Biochemist: The target is bacterial ribonuclease HI: MQNDAIIIHTDGGSRGNPGPAACAFVAELKGKVLEKQSKFLNTNTNNVAEYEGVLLALNWLLKSKHAFKENNVIFFLDSELVVKQLNGVYKIKKPELQILNLSIRKIFSELDKKIFFKHIPREQNKVADFLLNEELDKHF

The starting minibinder is: QKLTMEEFKRLFKYLLERFTKMNVEQKIALLKELKARPEFRLFVPQLVAYMSDEEEAEFEKALNQ

Predicted complex (target, then binder):
Amino acid sequence: MQNDAIIIHTDGGSRGNPGPAACAFVAELKGKVLEKQSKFLNTNTNNVAEYEGVLLALNWLLKSKHAFKENNVIFFLDSELVVKQLNGVYKIKKPELQILNLSIRKIFSELDKKIFFKHIPREQNKVADFLLNEELDKHF
Amino acid sequence: QKLTMEEFKRLFKYLLERFTKMNVEQKIALLKELKARPEFRLFVPQLVAYMSDEEEAEFEKALNQ
């Protein structure tokens, strides 16, 4: 599966909760970097920023869907809470996170790919974390 | 036929506002209608999150009948 999948690491966070926030992703296929992006989110919470990282990557993937034949996409996040919410294990009760989740699900219906979300330790998410902090540092 | 992302979000916000004011019979009727339509079934889990445990159990029972 991993050899035939697009691998996406995402991260999102804020300095303060809420506070200045950003998100980022890096996408790879067979060990080759396909894309890196980051986005400043103004004032937001850590959890909104995590969701925005997933959405940023999905929007890129949607624009690029004809460039890749792979049927599987694996997202790695260092937030266990967000992974469980995206996988439907935890209910999402905050309206702002519900809207982001619905946006993500709508994009799924347009991609015709199988999307998987997996939790990883923060030390295994260093590239996405670096991109995130670089984005935040630009705005100080 | 296909809603834009912004229309989709506005519809959900509208449904949520109405849903929280409904009695359980009204909630179940709406959820069944949304579940039956592919374009709206994504709303169902999000609205169910606002049901009490008792209301959710009643919805599950109604689906099995």

Structural biologist: Every structure and change in binding discussed here comes from computational prediction, with nothing measured at the bench.

Biochemist: What do the binder mutations K9W, F43I and A49W do?

Structural biologist: They are predicted to be damaging. Originally, K9 in helix 1 rests against target I99, while in helix 3 F43 meets target L102 and A49 skims the target's K91 to K93 loop. Two tryptophans may be too bulky there, but the mutant cannot be placed reliably, so the cause is uncertain.

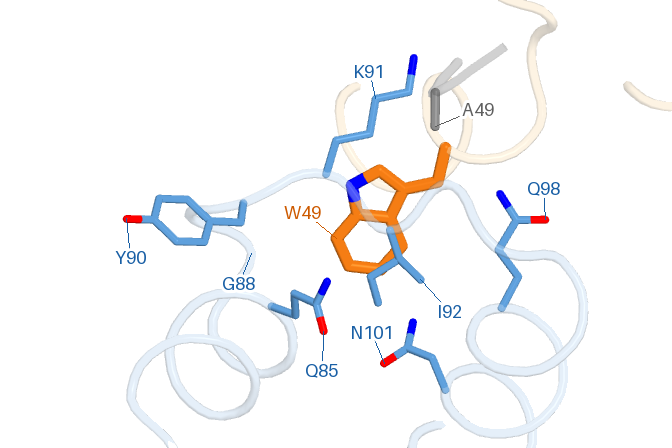
A49W near target K91, I92 and Q98, with the old side chain gray, the new one orange and target residues blue. These views use one predicted model apiece and draw its polar contacts as dashes; the text goes by what most predictions agree on, which may be fewer bonds.

Biochemist: What about F8L with L42Y?

Structural biologist: The modelled interface deteriorates. Binder F8 lies against target L102 and K106, and binder L42 against target R105. Leucine may fill the ring's space poorly, though no dependable complex emerges to show it.

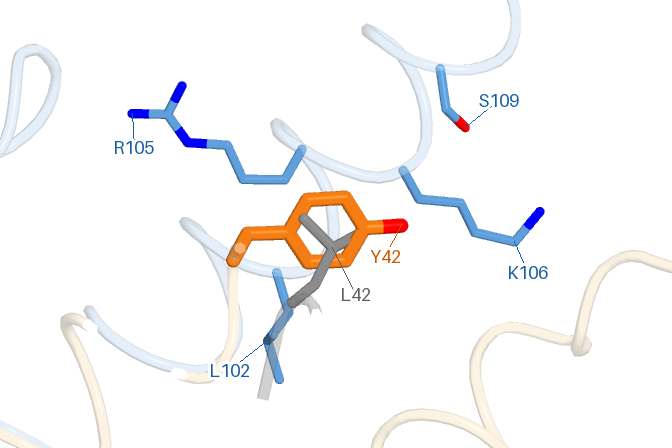
L42Y beside target L102, R105, K106 and S109.

Biochemist: And L16F, F43M and Y50F?

Structural biologist: This set is also predicted to be damaging. Binder Y50 hydrogen-bonds to target Q98 and the K93 backbone, and phenylalanine lacks the necessary hydroxyl. With the binding geometry unresolved, however, L16F near target Q98 or F43M at target L102 could also be responsible.

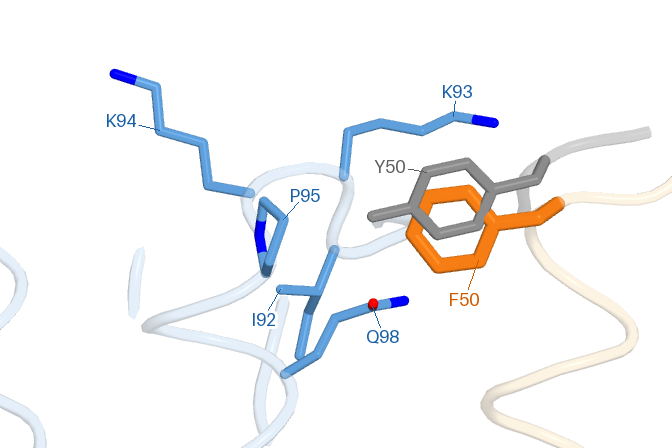
Y50F with target K93, P95 and Q98.

Biochemist: How do K2R and Y50Q fare?

Structural biologist: The modelled interface improves greatly, and this becomes the working design. Binder Q50 keeps the hydrogen bonds to target Q98 and the K93 backbone while giving up the ring's packing, so an aromatic seems unnecessary. In the binder's opening loop, R2 grazes target S109 and E110, where K2 has no lasting contact. A slimmer polar group at 50 or arginine near an acid may help, but their contributions cannot be separated.

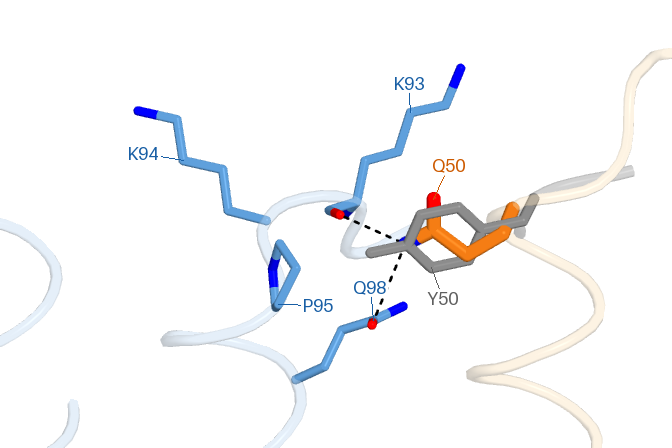
Y50Q with target K93, K94, P95 and Q98.

Biochemist: What happens with F12S, L16W and E56Y?

Structural biologist: They are predicted to be severely damaging, leaving no trustworthy placement. In the working design, F12 nestles among target Q98, I99 and L102, L16 meets target P95, and E56 in helix 4 forms a salt bridge with target K91. Removing both the ring and the charge probably weakens separate anchors.

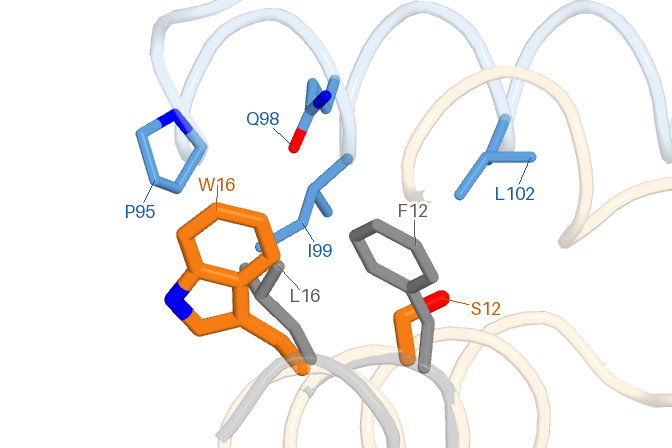
F12S and L16W overlaid on the earlier design's pose, near target P95, Q98, I99 and L102.

Biochemist: How about F12Y, R18K and Q46A?

Structural biologist: That combination is predicted to be advantageous, and all three join the working design. Binder Y12 preserves the ring's contacts and adds a hydrogen bond to target Q98. A46 gives up side-chain packing against that glutamine but retains its backbone hydrogen bond and its contact with target L102. Binder position 18 makes no steady contact either way. The new hydroxyl is a plausible explanation, though it is not isolated.

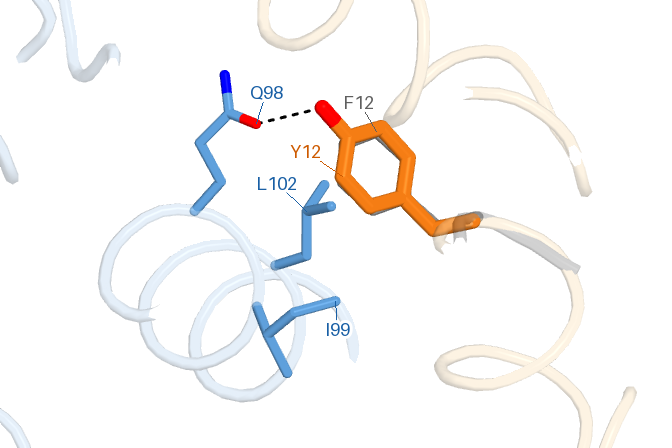
F12Y among target Q98, I99 and L102.

Biochemist: What do K13Y and L42R give?

Structural biologist: The modelled interface deteriorates sharply. Y13 still touches target I99 and R42 still touches target R105, but binder A46 and A49 lose their respective contacts with target L102 and K91. Repulsion between the arginines might shift helix 3.

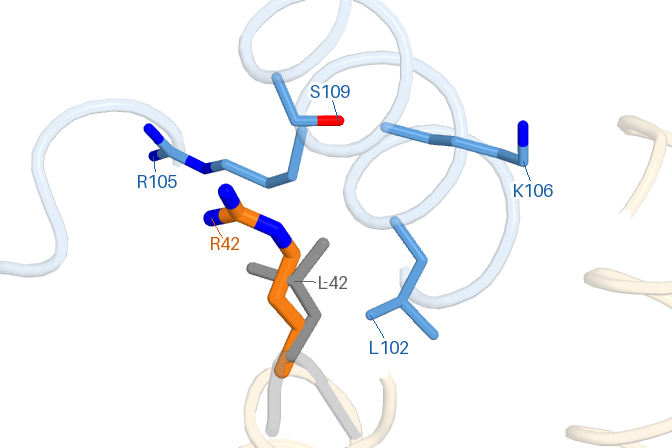
L42R beside target L102, R105, K106 and S109.

Biochemist: And M5Q, F8E and A49Y?

Structural biologist: The predicted damage is large, with no credible bound arrangement. Binder M5 and F8 normally cover target L102, S103, K106 and I107 between them, and polar replacements probably suit that largely carbon-rich surface poorly. Tyrosine may also crowd the spot where binder A49 meets target K91.

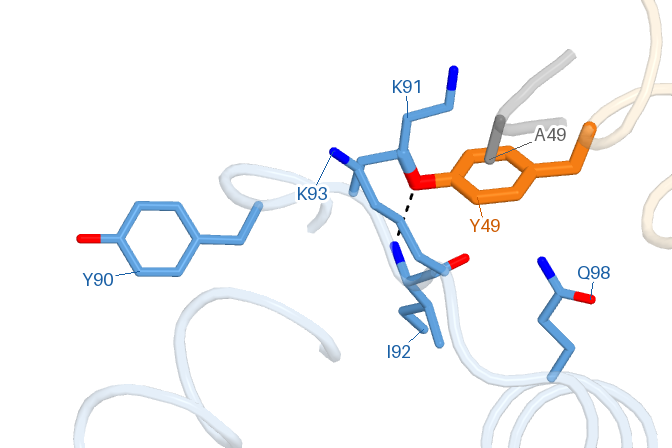
A49Y near target Y90, K91, I92 and K93.

Biochemist: What comes of T4Q, K9V and Y12H?

Structural biologist: These are predicted to be very damaging. Binder T4 only brushes target K106, whereas K9 and Y12 both lean on target I99. Shorter valine and smaller, more polar histidine may cover it less well, although the new contacts cannot be read with confidence.

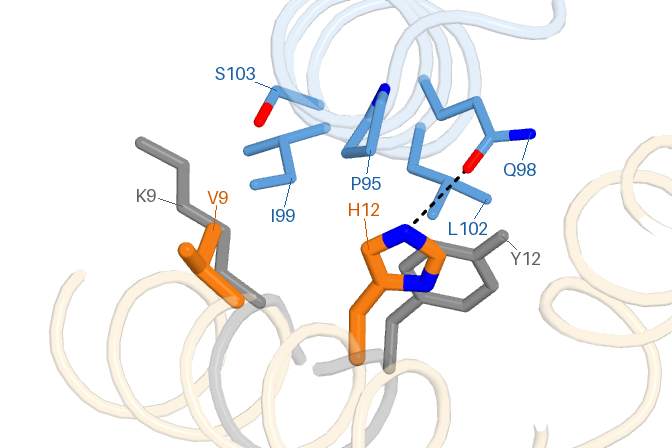
Y12H and K9V with target Q98, I99 and L102.

Biochemist: How do F8D, K9F and F43L compare?

Structural biologist: The modelled interface deteriorates badly, and the binder's position becomes uncertain. Binder F8 and F43 both contact target L102, with K9 over target I99. Burying aspartate beside a leucine should be costly, even with target K106 nearby, but the other mutations may contribute.

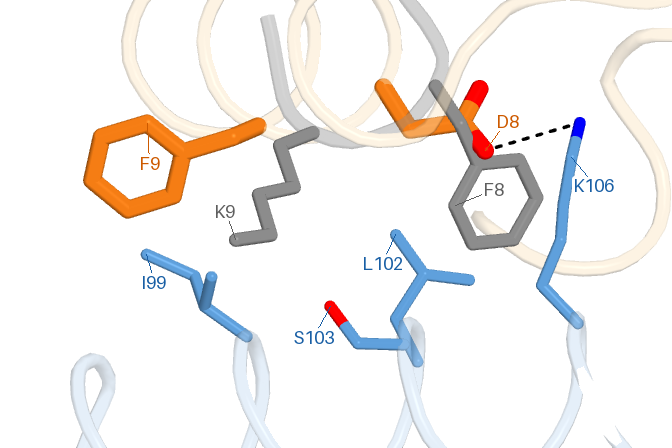
F8D and K9F with target I99, L102, S103 and K106.

Biochemist: What about Y12F, L42H and A49R?

Structural biologist: Together they are predicted to be highly damaging, and no reliable complex results. Y12F removes the hydroxyl that bonds to target Q98, L42H replaces the leucine against target R105, and A49R brings positive charge toward target K91. Earlier designs dock with F12, so that reversion alone seems an insufficient explanation.

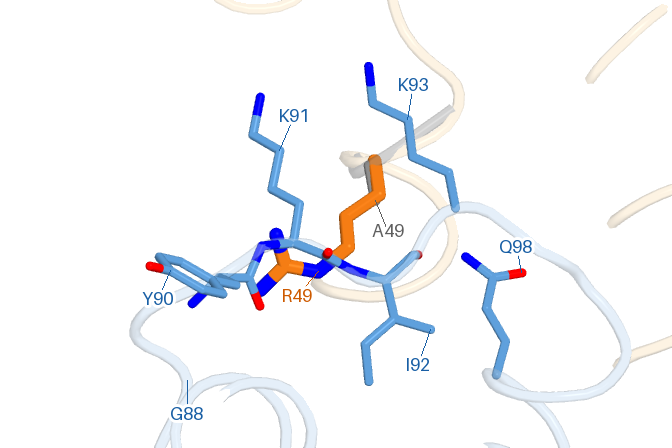
A49R overlaid on the earlier design's pose, near target K91, I92 and K93.

Biochemist: And L3M with E58A?

Structural biologist: They are predicted to be tolerated, without clear gain, so the working design stands. Binder residue 3 hydrogen-bonds to target K106 through its backbone, which methionine does too. Position 58 in helix 4 has no persistent target contact before or after.

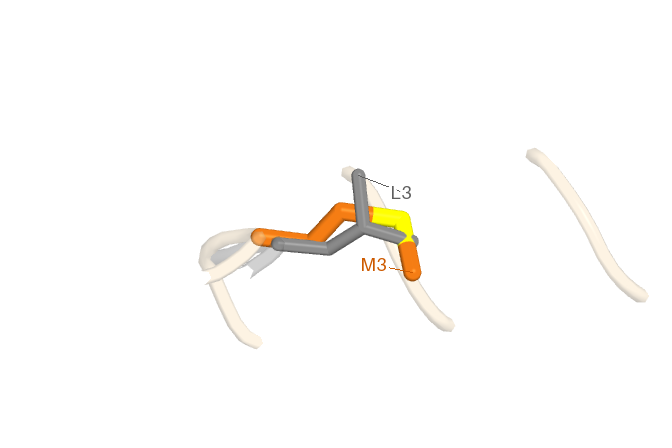
L3M, with no target residue close enough to draw.

Biochemist: What do L42Y, F43I and E56D do?

Structural biologist: The modelled interface deteriorates substantially. Y42 reaches target L102 as well as R105, and D56 keeps the salt bridge to target K91. But I43 now scarcely reaches target L102, and binder A49 loses target K91. The tyrosine's added contact may not compensate for looser packing along helix 3.

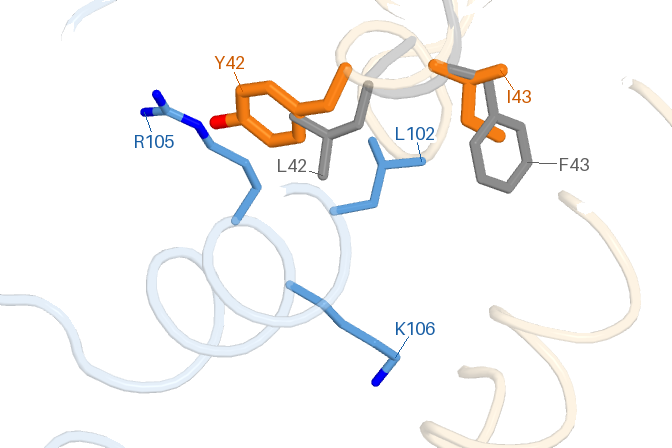
L42Y and F43I with target L102, R105 and K106.

Biochemist: How about L3F, Q50G and E56L?

Structural biologist: Heavy damage is predicted. F3 retains the backbone bond to target K106, but G50 loses the hydrogen bonds to target K93 and Q98, and L56 trades the salt bridge with target K91 for a glancing touch. Those polar losses are the likely cause, and glycine may also loosen the helix.

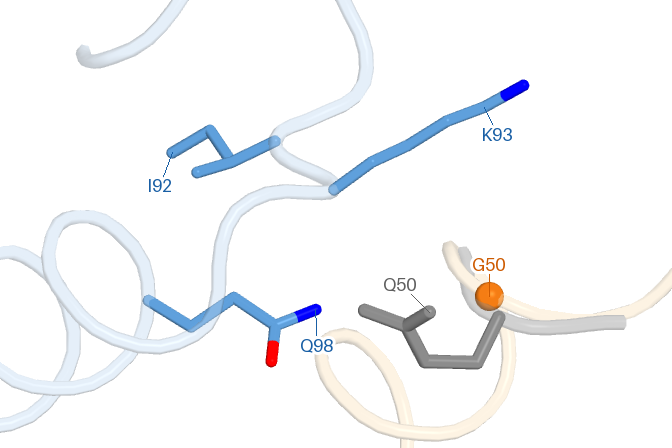
Q50G near target I92, K93 and Q98.

Biochemist: What happens with R2K, K9H and A46K?

Structural biologist: This design is predicted to be strongly damaging to the interface, and it finds no convincing fit. Binder A46 sits close to target Q98 and L102. Glutamine also fits there, so lysine's charge may matter more than its size. Changing K9 at target I99, or R2 near target E110, could add to the loss.

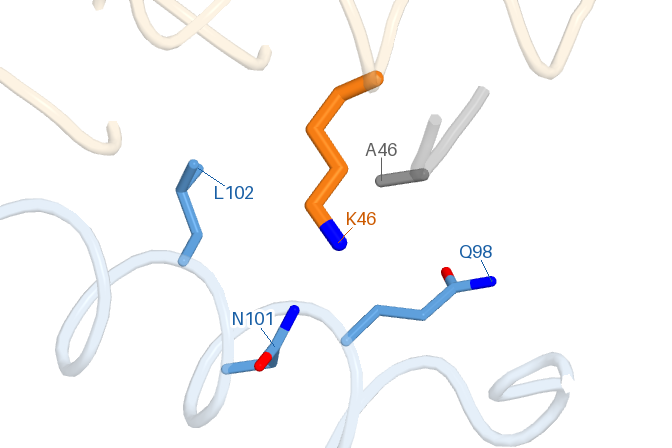
A46K with target Q98, N101 and L102.

Biochemist: And K13I with V24A?

Structural biologist: The modelled interface is about as good as before, and neither mutation is kept. I13 contacts target I99 as lysine does, although binder Y12 loses its own contact there. Position 24 in helix 2 has no steady target partner. Positive charge at binder 13 therefore seems dispensable.

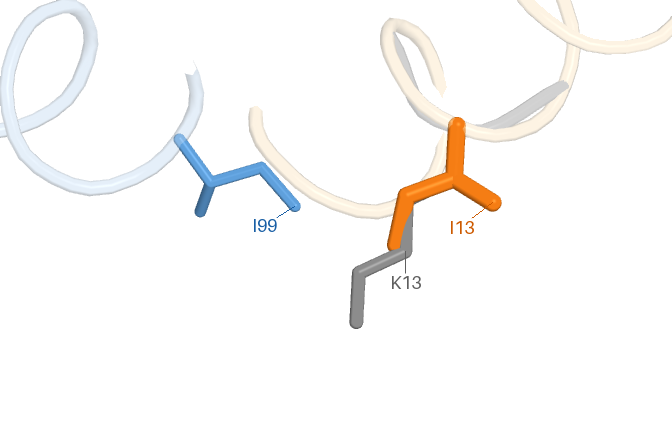
K13I beside target I99.

Biochemist: Which design is best overall?

Structural biologist: The one carrying K2R, F12Y, R18K, Q46A and Y50Q, whose interface is confidently predicted and far better than the starting one: QRLTMEEFKRLYKYLLEKFTKMNVEQKIALLKELKARPEFRLFVPALVAQMSDEEEAEFEKALNQ

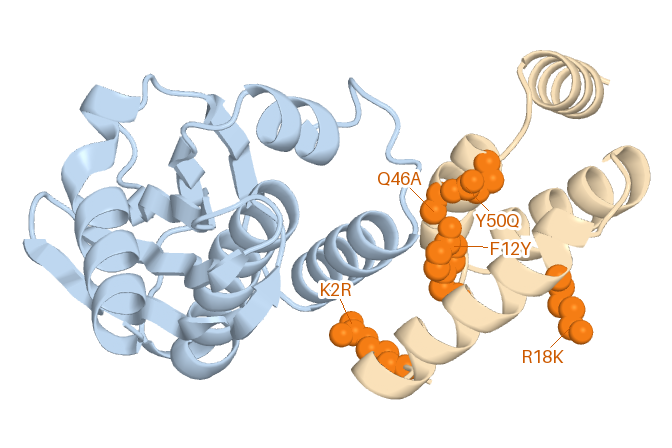
The final complex, with the target pale blue, the binder pale orange and side chains differing from the start as orange spheres.

Biochemist: What does this target want from a binder?

Structural biologist: The predictions favor hydrophobic cover for the target helix around I99, L102 and the carbon stems of R105 and K106. Binder M5, F8, Y12, L42 and F43 supply it, helped by the aliphatic parts of residues 9 and 13, with L16 against target P95. Beside that patch they favor polar partners: binder Y12 and Q50 for target Q98, Q50 for the target K93 backbone, and an acid at binder 56 for target K91. Small alanines suit binder 46 and 49.

They disfavor charge at binder 8, smaller replacements for the rings at 8, 12 and 43, bulk at 49, positive charge at 42 or 46, and loss of the polar groups at 50 and 56. Because the mutations come in groups, each of these preferences remains an inference.